# Design review: a minibinder for a Clostridium DUF3783 protein

The target is a DUF3783 domain-containing protein from Clostridium.

Target sequence: MINEKKILVYGLDAEEMAKMKKSNIKMLPVNETMLNMKVFDILAEKNEVSEPNDRFKGEKILVFNAVPDVQLKLLIDLTKRAIKKKPILAVVTDTSIEWSFEQLIEHLIEEREWHKSNKKGTFTHEQE

Starting binder, 82 residues: QLKFSDFFDDDDFLRFVPSKKEIEKFKEFLKKNIKLDNPEEANEQFYQIFIDFLKLLKKAGGSKIEANSFYSVWTEAFRQLQ

The predicted pose of the binder on its target:
């Protein structure tokens, strides 16, 4: 239970990070040594280090904690301007907060790939 | 003319990880309303049911963020049944 507005940030370069600072929400960089940490522990800013893991190299992921919907809409617009590659955007939930960041990334990537497959089929049915 | 794209945009598609309770509720719903033994038919039925729900959500004044949250629950439930 972390009620403070925070953004977990994975895979952004320095320019992208600088642009995202316009949000005025605390950003918590997640690096390759933190992937086995629980989302809760990252949000609590605990210091844990594990073997570096580069299995998600090239992914850009932002996870929003405790951000109201109106502000989320503004943040999404900011990501469109700030980030060169389309990132995965997620919200911390009562379920995902108990997961390791690695488990969360795995789920988000699997969901993205499933959605691409279904969105493709969905768009075929919806095309004029 | 409501389309899936009226609620979802590639650039701002938010991901939610739903609770087990929410997932199980929708799995029970899908089991009763979809022919899960036919993958193509199941996909068509799932899509149509969800679009009908989106129409109701839009009439109720629901937002794209709310639609994303519901989509996360519905798709996770459907994915677990496949």
């Amino acid at each position: 239970m972390i009620n403070e507005k925070k953004i977990l940030v994975y895979g952004l370069d320095a320019e992208e990070m600088a642009k995202m600072k316009k949000s005025n929400i605390k950003m918590l960089p997640v690096n390759e040594t933190m992937l086995n940490m629980k989302v809760f522990d990252i949000l609590a800013e605990k210091n844990e280090v594990s073997e570096p893991n580069d299995r998600f190299k090239g992914e850009k992921i932002l996870v929003f904690n405790a951000v109201p919907d109106v502000q989320l809409k503004l943040l999404i617009d900011l990501t469109k301007r700030a980030i060169k590659k389309k990132p995965i955007l997620a919200v911390v939930t009562d379920t995902s907060i108990e997961w390791s960041f690695e488990q969360l990334i795995e789920h988000l990537i699997e969901e993205r790939e499933w959605h691409k497959s279904n969105k493709k089929g969905t768009f075929t049915h919806e095309q004029e | 003319q409501l389309k899936f794209s009226d609620f979802f945009d590639d650039d701002d598609f938010l991901r939610f990880v739903p609770s087990k309770k929410e997932i199980e509720k929708f799995k029970e719903f899908l089991k009763k309303n979809i022919k899960l033994d036919n993958p193509e038919e199941a996909n068509e039925q799932f899509y149509q049911i969800f679009i009908d729900f989106l129409k109701l959500l839009k009439k109720a004044g629901g937002s794209k963020i709310e639609a994303n949250s519901f989509y996360s629950v519905w798709t996770e439930a459907f994915r677990q049944l496949q």

The site combines a target strand, running through Leu89 and Val91, with neighbouring helices that display Glu111, Trp114 and His115. The starting binder lays a loop along that strand and rests its second and third helices against the target's helices.

All structures here are computed, and effects on binding are estimated from those models rather than measured. Each candidate adds one mutation to the working design, the best binder so far.

## Phenylalanine in place of Ser72

Built from the starting design, the candidate with phenylalanine in place of Ser72 is the weaker predicted binder. The serine, on the third helix, only grazes target Glu111. The ring may be too bulky here, but the mutant cannot be placed reliably on the target, so the cause is uncertain. Ser72 stays.

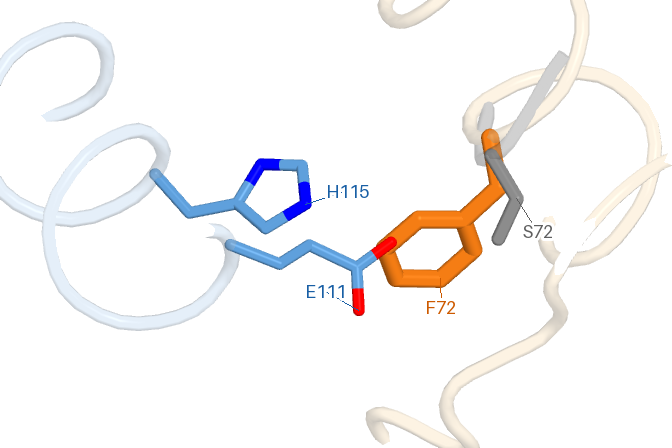
Phenylalanine (new, orange) replaces binder Ser72 (old, gray) near target Glu111 and His115 (blue). Throughout, dashed lines are the polar contacts of just the one model drawn; the discussion ignores those that don't recur across predictions.

## Alanine in place of Phe16

The predicted consequence of alanine in place of Phe16 is weakened binding. This loop phenylalanine lies against target Val91 and Thr93, which alanine's methyl group scarcely reaches. Binder Val17 gains contact with target His107, apparently too little to replace the ring. Phe16 is kept.

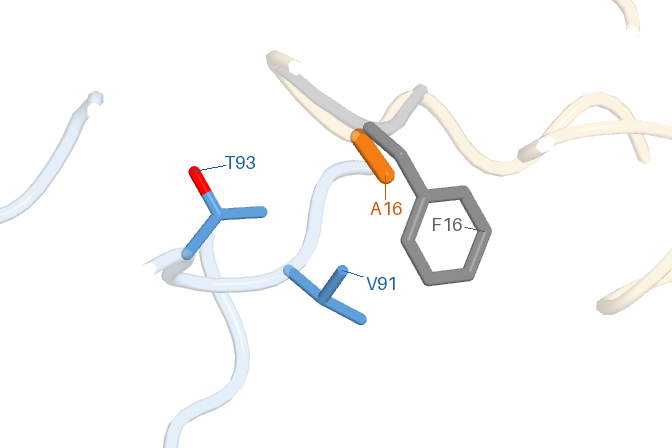
Alanine replaces binder Phe16 beside target Val91 and Thr93.

## Leucine in place of Tyr47

Leucine in place of Tyr47 is predicted to be detrimental to binding. Both side chains reach target Thr122 from the second helix, and binder Phe4 gains contact with target His115. The contacts leave the loss unexplained, though a broad aromatic ring may fit this surface better. Tyr47 remains.

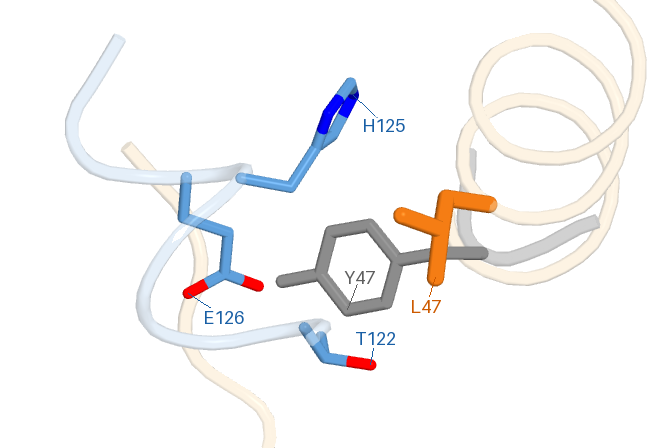
Leucine replaces binder Tyr47 near target Thr122, His125 and Glu126.

## Asparagine in place of Pro18

With asparagine in place of Pro18, the candidate is modelled as a far looser binder than the working design. The proline's backbone hydrogen-bonds to target Thr95, whereas the mutant has no dependable bound arrangement. Proline restricts backbone rotation, so it may hold the loop in its binding shape. The mutation is dropped.

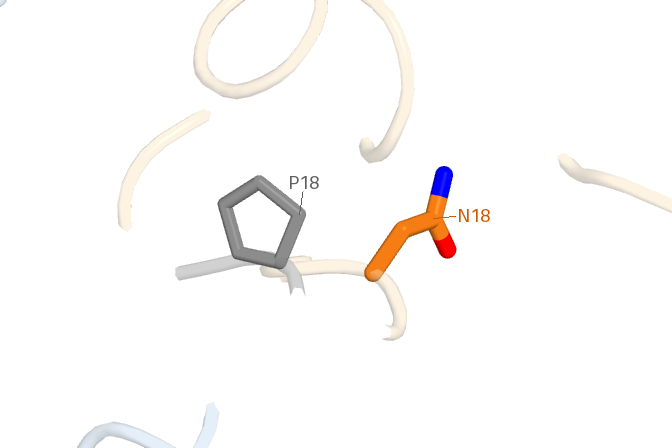
Asparagine replaces binder Pro18, with the candidate superimposed on the earlier design's pose.

## Leucine in place of Asn43

The expected effect of leucine in place of Asn43 is stronger binding. The asparagine, on the second helix, has no consistent partner, while leucine nestles against target Trp114 and Asn118. Covering the tryptophan ring with a nonpolar side chain plausibly supplies the gain, and binder Lys3 also picks up target Glu126. Leu43 joins the working design.

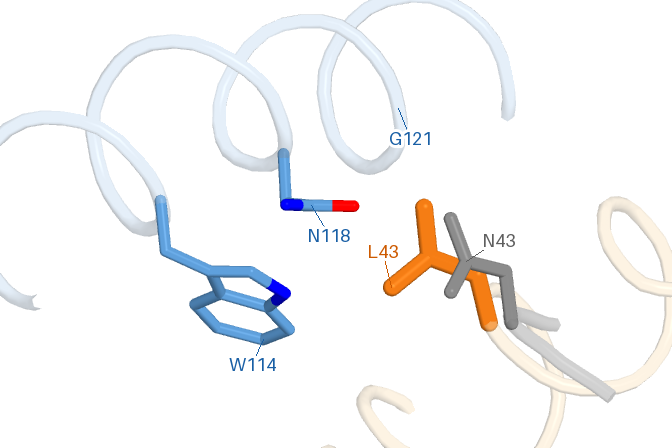
Leucine replaces binder Asn43 near target Trp114, Asn118 and Gly121.

## Tyrosine in place of Arg15

Tyrosine in place of Arg15 compromises predicted affinity. Either loop residue forms backbone hydrogen bonds with target Leu89 and Val91 and lies against target Ala90, Leu108, Glu111 and Arg112. Tyrosine adds target Ile88 but gives up the salt bridge to Glu111. That target carboxylate now has binder Glu76 nearby, suggesting repulsion where there was attraction. Binder Lys3 also loses target Glu126. Arg15 stays.

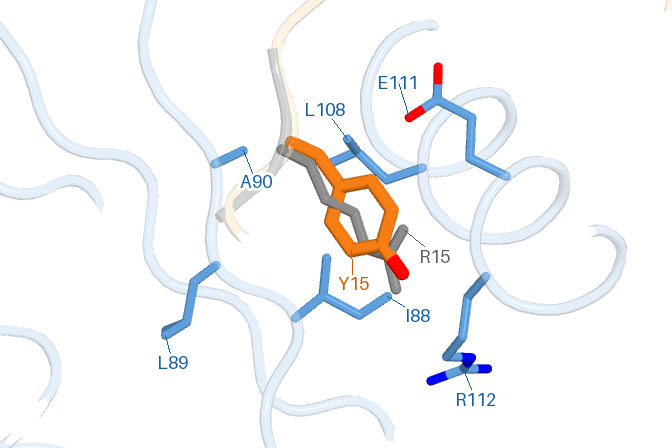
Tyrosine replaces binder Arg15 among target Ile88, Leu89, Ala90, Leu108, Glu111 and Arg112.

## Histidine in place of Gln1

Made from the Leu43 design, the candidate with histidine in place of Gln1 is the stronger predicted binder. The terminal glutamine makes no lasting contact, and histidine only brushes target Glu128. Binder Asp12 gains contact with target Lys80, but these small changes offer no clear explanation. His1 is carried forward with Leu43.

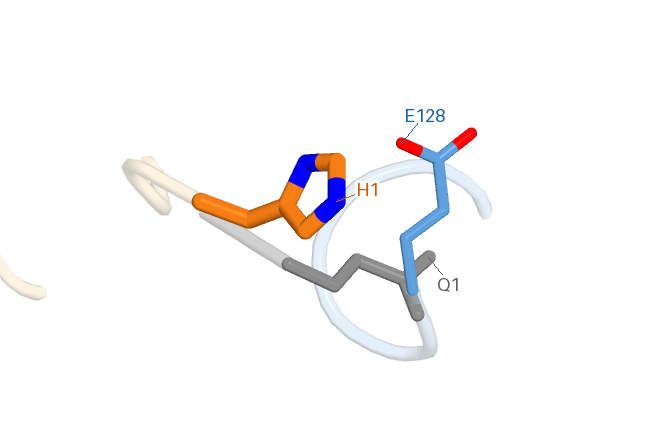
Histidine replaces binder Gln1 near target Glu128.

## Valine in place of Leu14

Valine in place of Leu14 results in weakened binding in the models. Leucine reaches from the loop into a hydrophobic patch of target Phe64, Leu72, Leu89, Ala90 and Val91. Valine keeps Leu89 and Ala90 and meets target Ile76, but loses the others. One carbon shorter, it probably fills the patch less completely. Leu14 is retained.

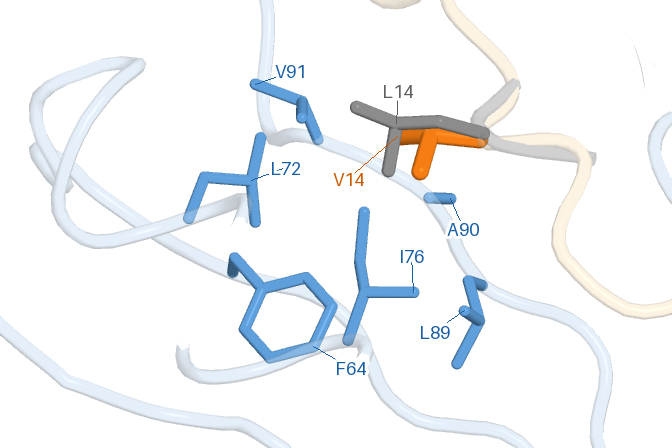
Valine replaces binder Leu14 among target Phe64, Leu72, Ile76, Leu89, Ala90 and Val91.

## Proline in place of Asp10

Proline in place of Asp10 is expected to be highly detrimental to binding. The loop aspartate forms a salt bridge with target Lys119, while proline finds no stable partner. Binder Lys3 and Phe4 lose target Glu126 and His115 respectively, although binder Arg15 and Thr75 gain packing. Both the missing charge and a constrained backbone could contribute. Asp10 stays.

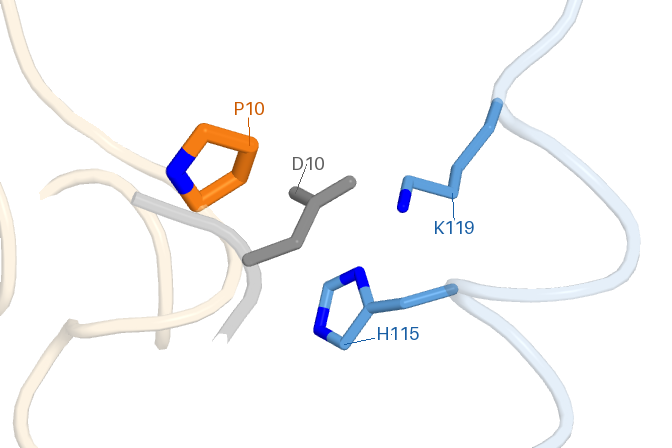
Proline replaces binder Asp10 near target His115 and Lys119.

## Aspartate in place of Glu44

Aspartate in place of Glu44 gives a looser predicted binder than the working design. The glutamate, on the second helix, just reaches target His125, and the shorter aspartate holds no contact. Farther away, binder Asp10 loses its salt bridge to target Lys119, and binder Asp12 leaves target Ile76 and Lys80, so the cost may be indirect. Glu44 is kept.

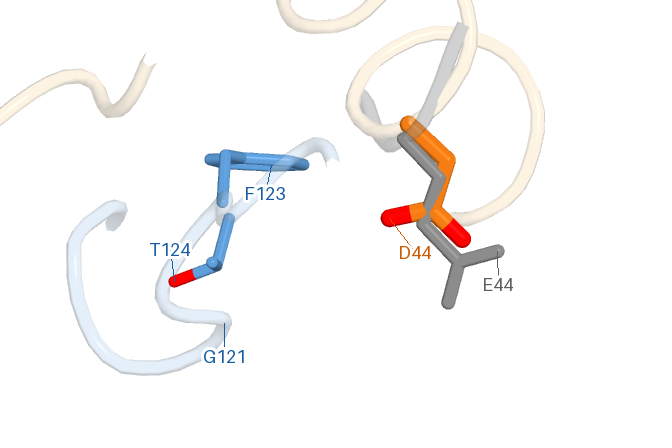
Aspartate replaces binder Glu44 near target Gly121, Phe123 and Thr124.

## Tyrosine in place of Arg15, alongside His1

With His1 now present, the expected effect of tyrosine in place of Arg15 is much weaker binding. The backbone hydrogen bonds again survive, and the salt bridge to target Glu111 again disappears. Tyrosine adds target Ile88 and binder Ile51 meets target Phe123, yet extra packing seems a poor substitute for the charge pair. Arg15 remains.

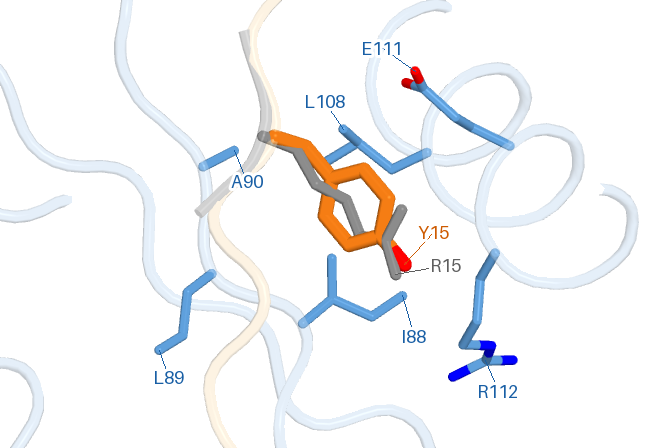
Tyrosine replaces binder Arg15, with target Ile88, Leu89, Ala90, Leu108, Glu111 and Arg112 drawn.

## Serine in place of Glu66

Serine in place of Glu66 severely compromises predicted affinity. The glutamate, on the third helix, has no persistent target contact, although its neighbour Ile65 is in the interface. The mutant complex cannot be modelled with confidence, and the contacts do not explain why. Glu66 stays.

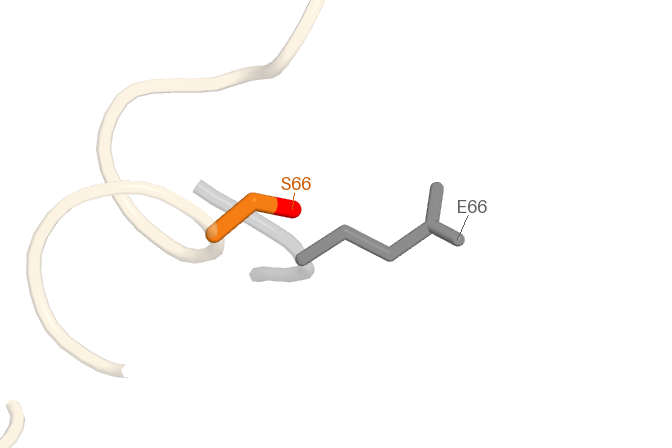
Serine replaces binder Glu66, with no target residue close enough to draw.

## Arginine in place of Tyr47

Derived from the working design, the candidate with arginine in place of Tyr47 is by far the weaker predicted binder. Tyrosine covers target Gly121 and Thr122. Arginine keeps Thr122 and hydrogen-bonds to the backbone of target Asn118, but leaves Gly121, while binder Phe4 loses target His115. Together with the leucine result, this suggests that a flat ring suits the shallow surface around the glycine. Tyr47 is retained.

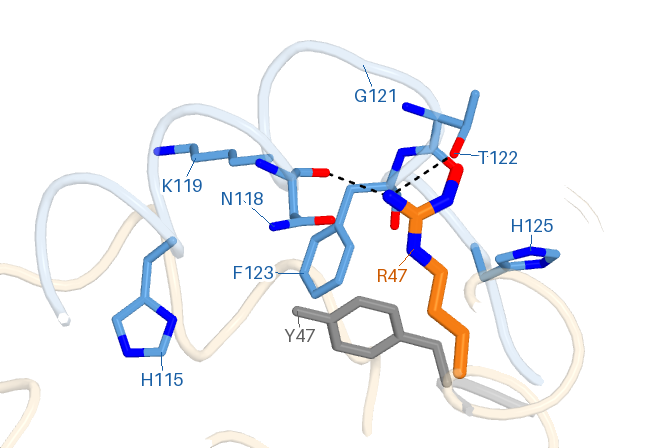
Arginine replaces binder Tyr47 near target residues including Asn118, Gly121 and Thr122.

## Arginine in place of Leu56

The computed consequence of arginine in place of Leu56 is weakened binding. Neither residue engages the target from this second-helix position, and a new contact between binder Phe4 and target Lys119 does not account for the loss. The charge might disturb the binder's own packing. Leu56 stays.

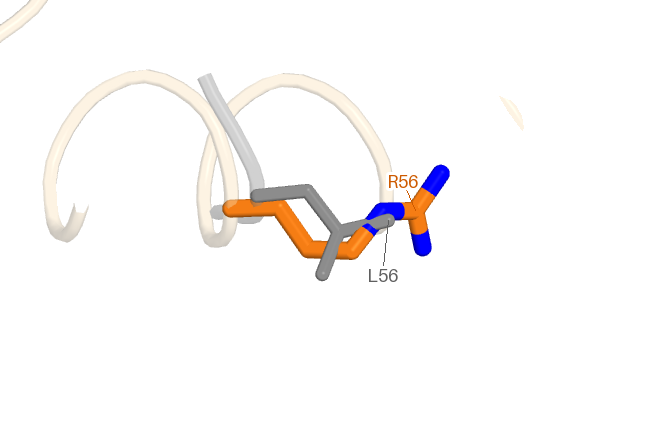
Arginine replaces binder Leu56, with no target residue near enough to show.

## Isoleucine in place of Leu43

Isoleucine in place of Leu43 is predicted to be unfavorable for binding. Both isomers touch target Trp114 and Asn118, and binder Gln82 even gains a hydrogen bond to that tryptophan. The contacts give no reason for the decline, but isoleucine's branch near the backbone may suit the helix or the local fit less well. Leu43 is kept.

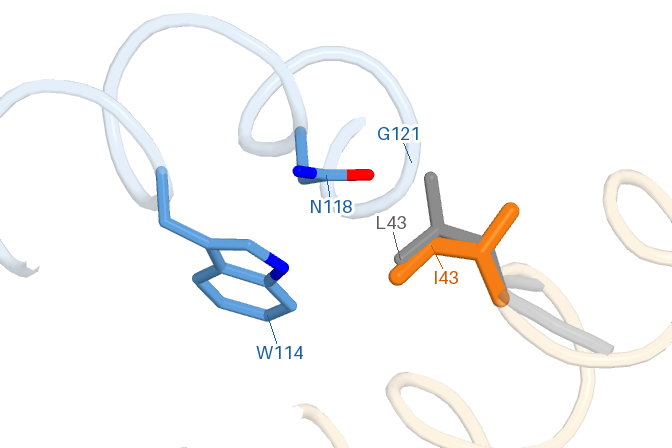
Isoleucine replaces binder Leu43 beside target Trp114, Asn118 and Gly121.

## Methionine in place of Phe4

With methionine in place of Phe4, the candidate is modelled as a looser binder than the working design. The loop phenylalanine spans target His115 and Thr122, which methionine trades for target Phe123. Binder Asp10 gains packing against target Lys119, but the flexible methionine probably anchors the loop less well than a rigid ring. Phe4 remains.

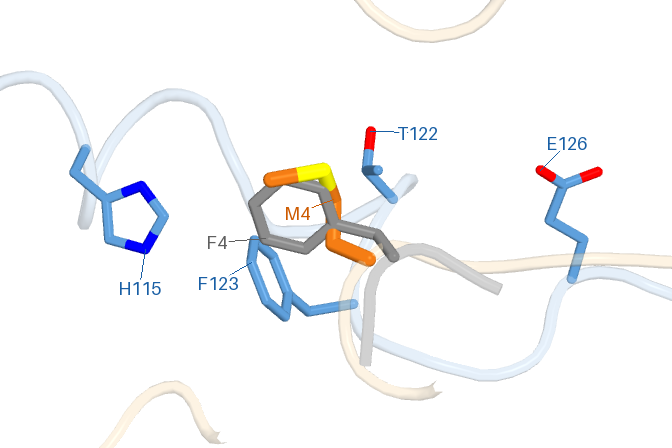
Methionine replaces binder Phe4 near target His115, Thr122, Phe123 and Glu126.

## The design with His1 and Leu43

The best design carries histidine in place of Gln1 and leucine in place of Asn43. Its predicted binding is far better than that of the starting design, and its interface is modelled with confidence.

Final sequence: HLKFSDFFDDDDFLRFVPSKKEIEKFKEFLKKNIKLDNPEEALEQFYQIFIDFLKLLKKAGGSKIEANSFYSVWTEAFRQLQ

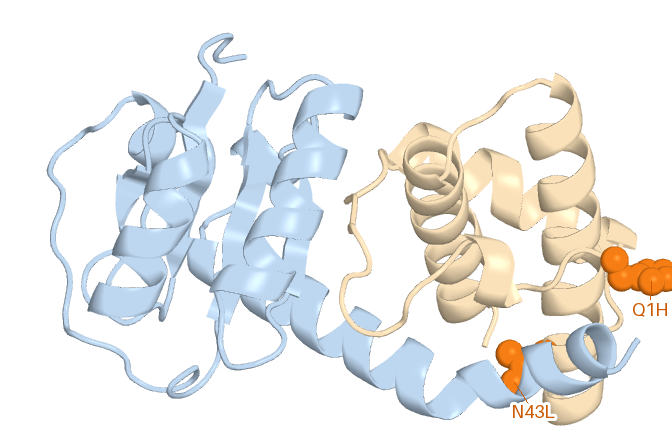
The final complex shows the target in pale blue and the binder in pale orange, with binder His1 and Leu43 as orange spheres.

## What this target wants from a binder

The predictions favor a loop paired by its backbone with target Leu89 and Val91. Along that binder loop, they prefer leucine's hydrophobic reach at 14, arginine at 15 facing target Glu111, an aromatic ring at 16 and proline at 18. Acidic residues just upstream complement the target's lysines: in the final model, binder Asp9 and Asp12 pair with Lys80, Asp10 with Lys119, and Asp11 with Lys86.

Against the target stretch from Trp114 to Thr122, the models favor leucine at binder position 43 and aromatic rings at 4 and 47. Binder Tyr71, Thr75, Phe78 and Arg79 complete the cover of target Trp114 and His115, though alternatives there are untested. Histidine is preferred to glutamine at binder position 1, for unclear reasons.

The predictions argue against shrinking the loop's hydrophobic side chains, sacrificing the salt bridges of binder Asp10 or Arg15, or placing a bulky ring at 72. They also caution against treating binder Glu44, Leu56 and Glu66 as free to change simply because they make little or no contact with the target.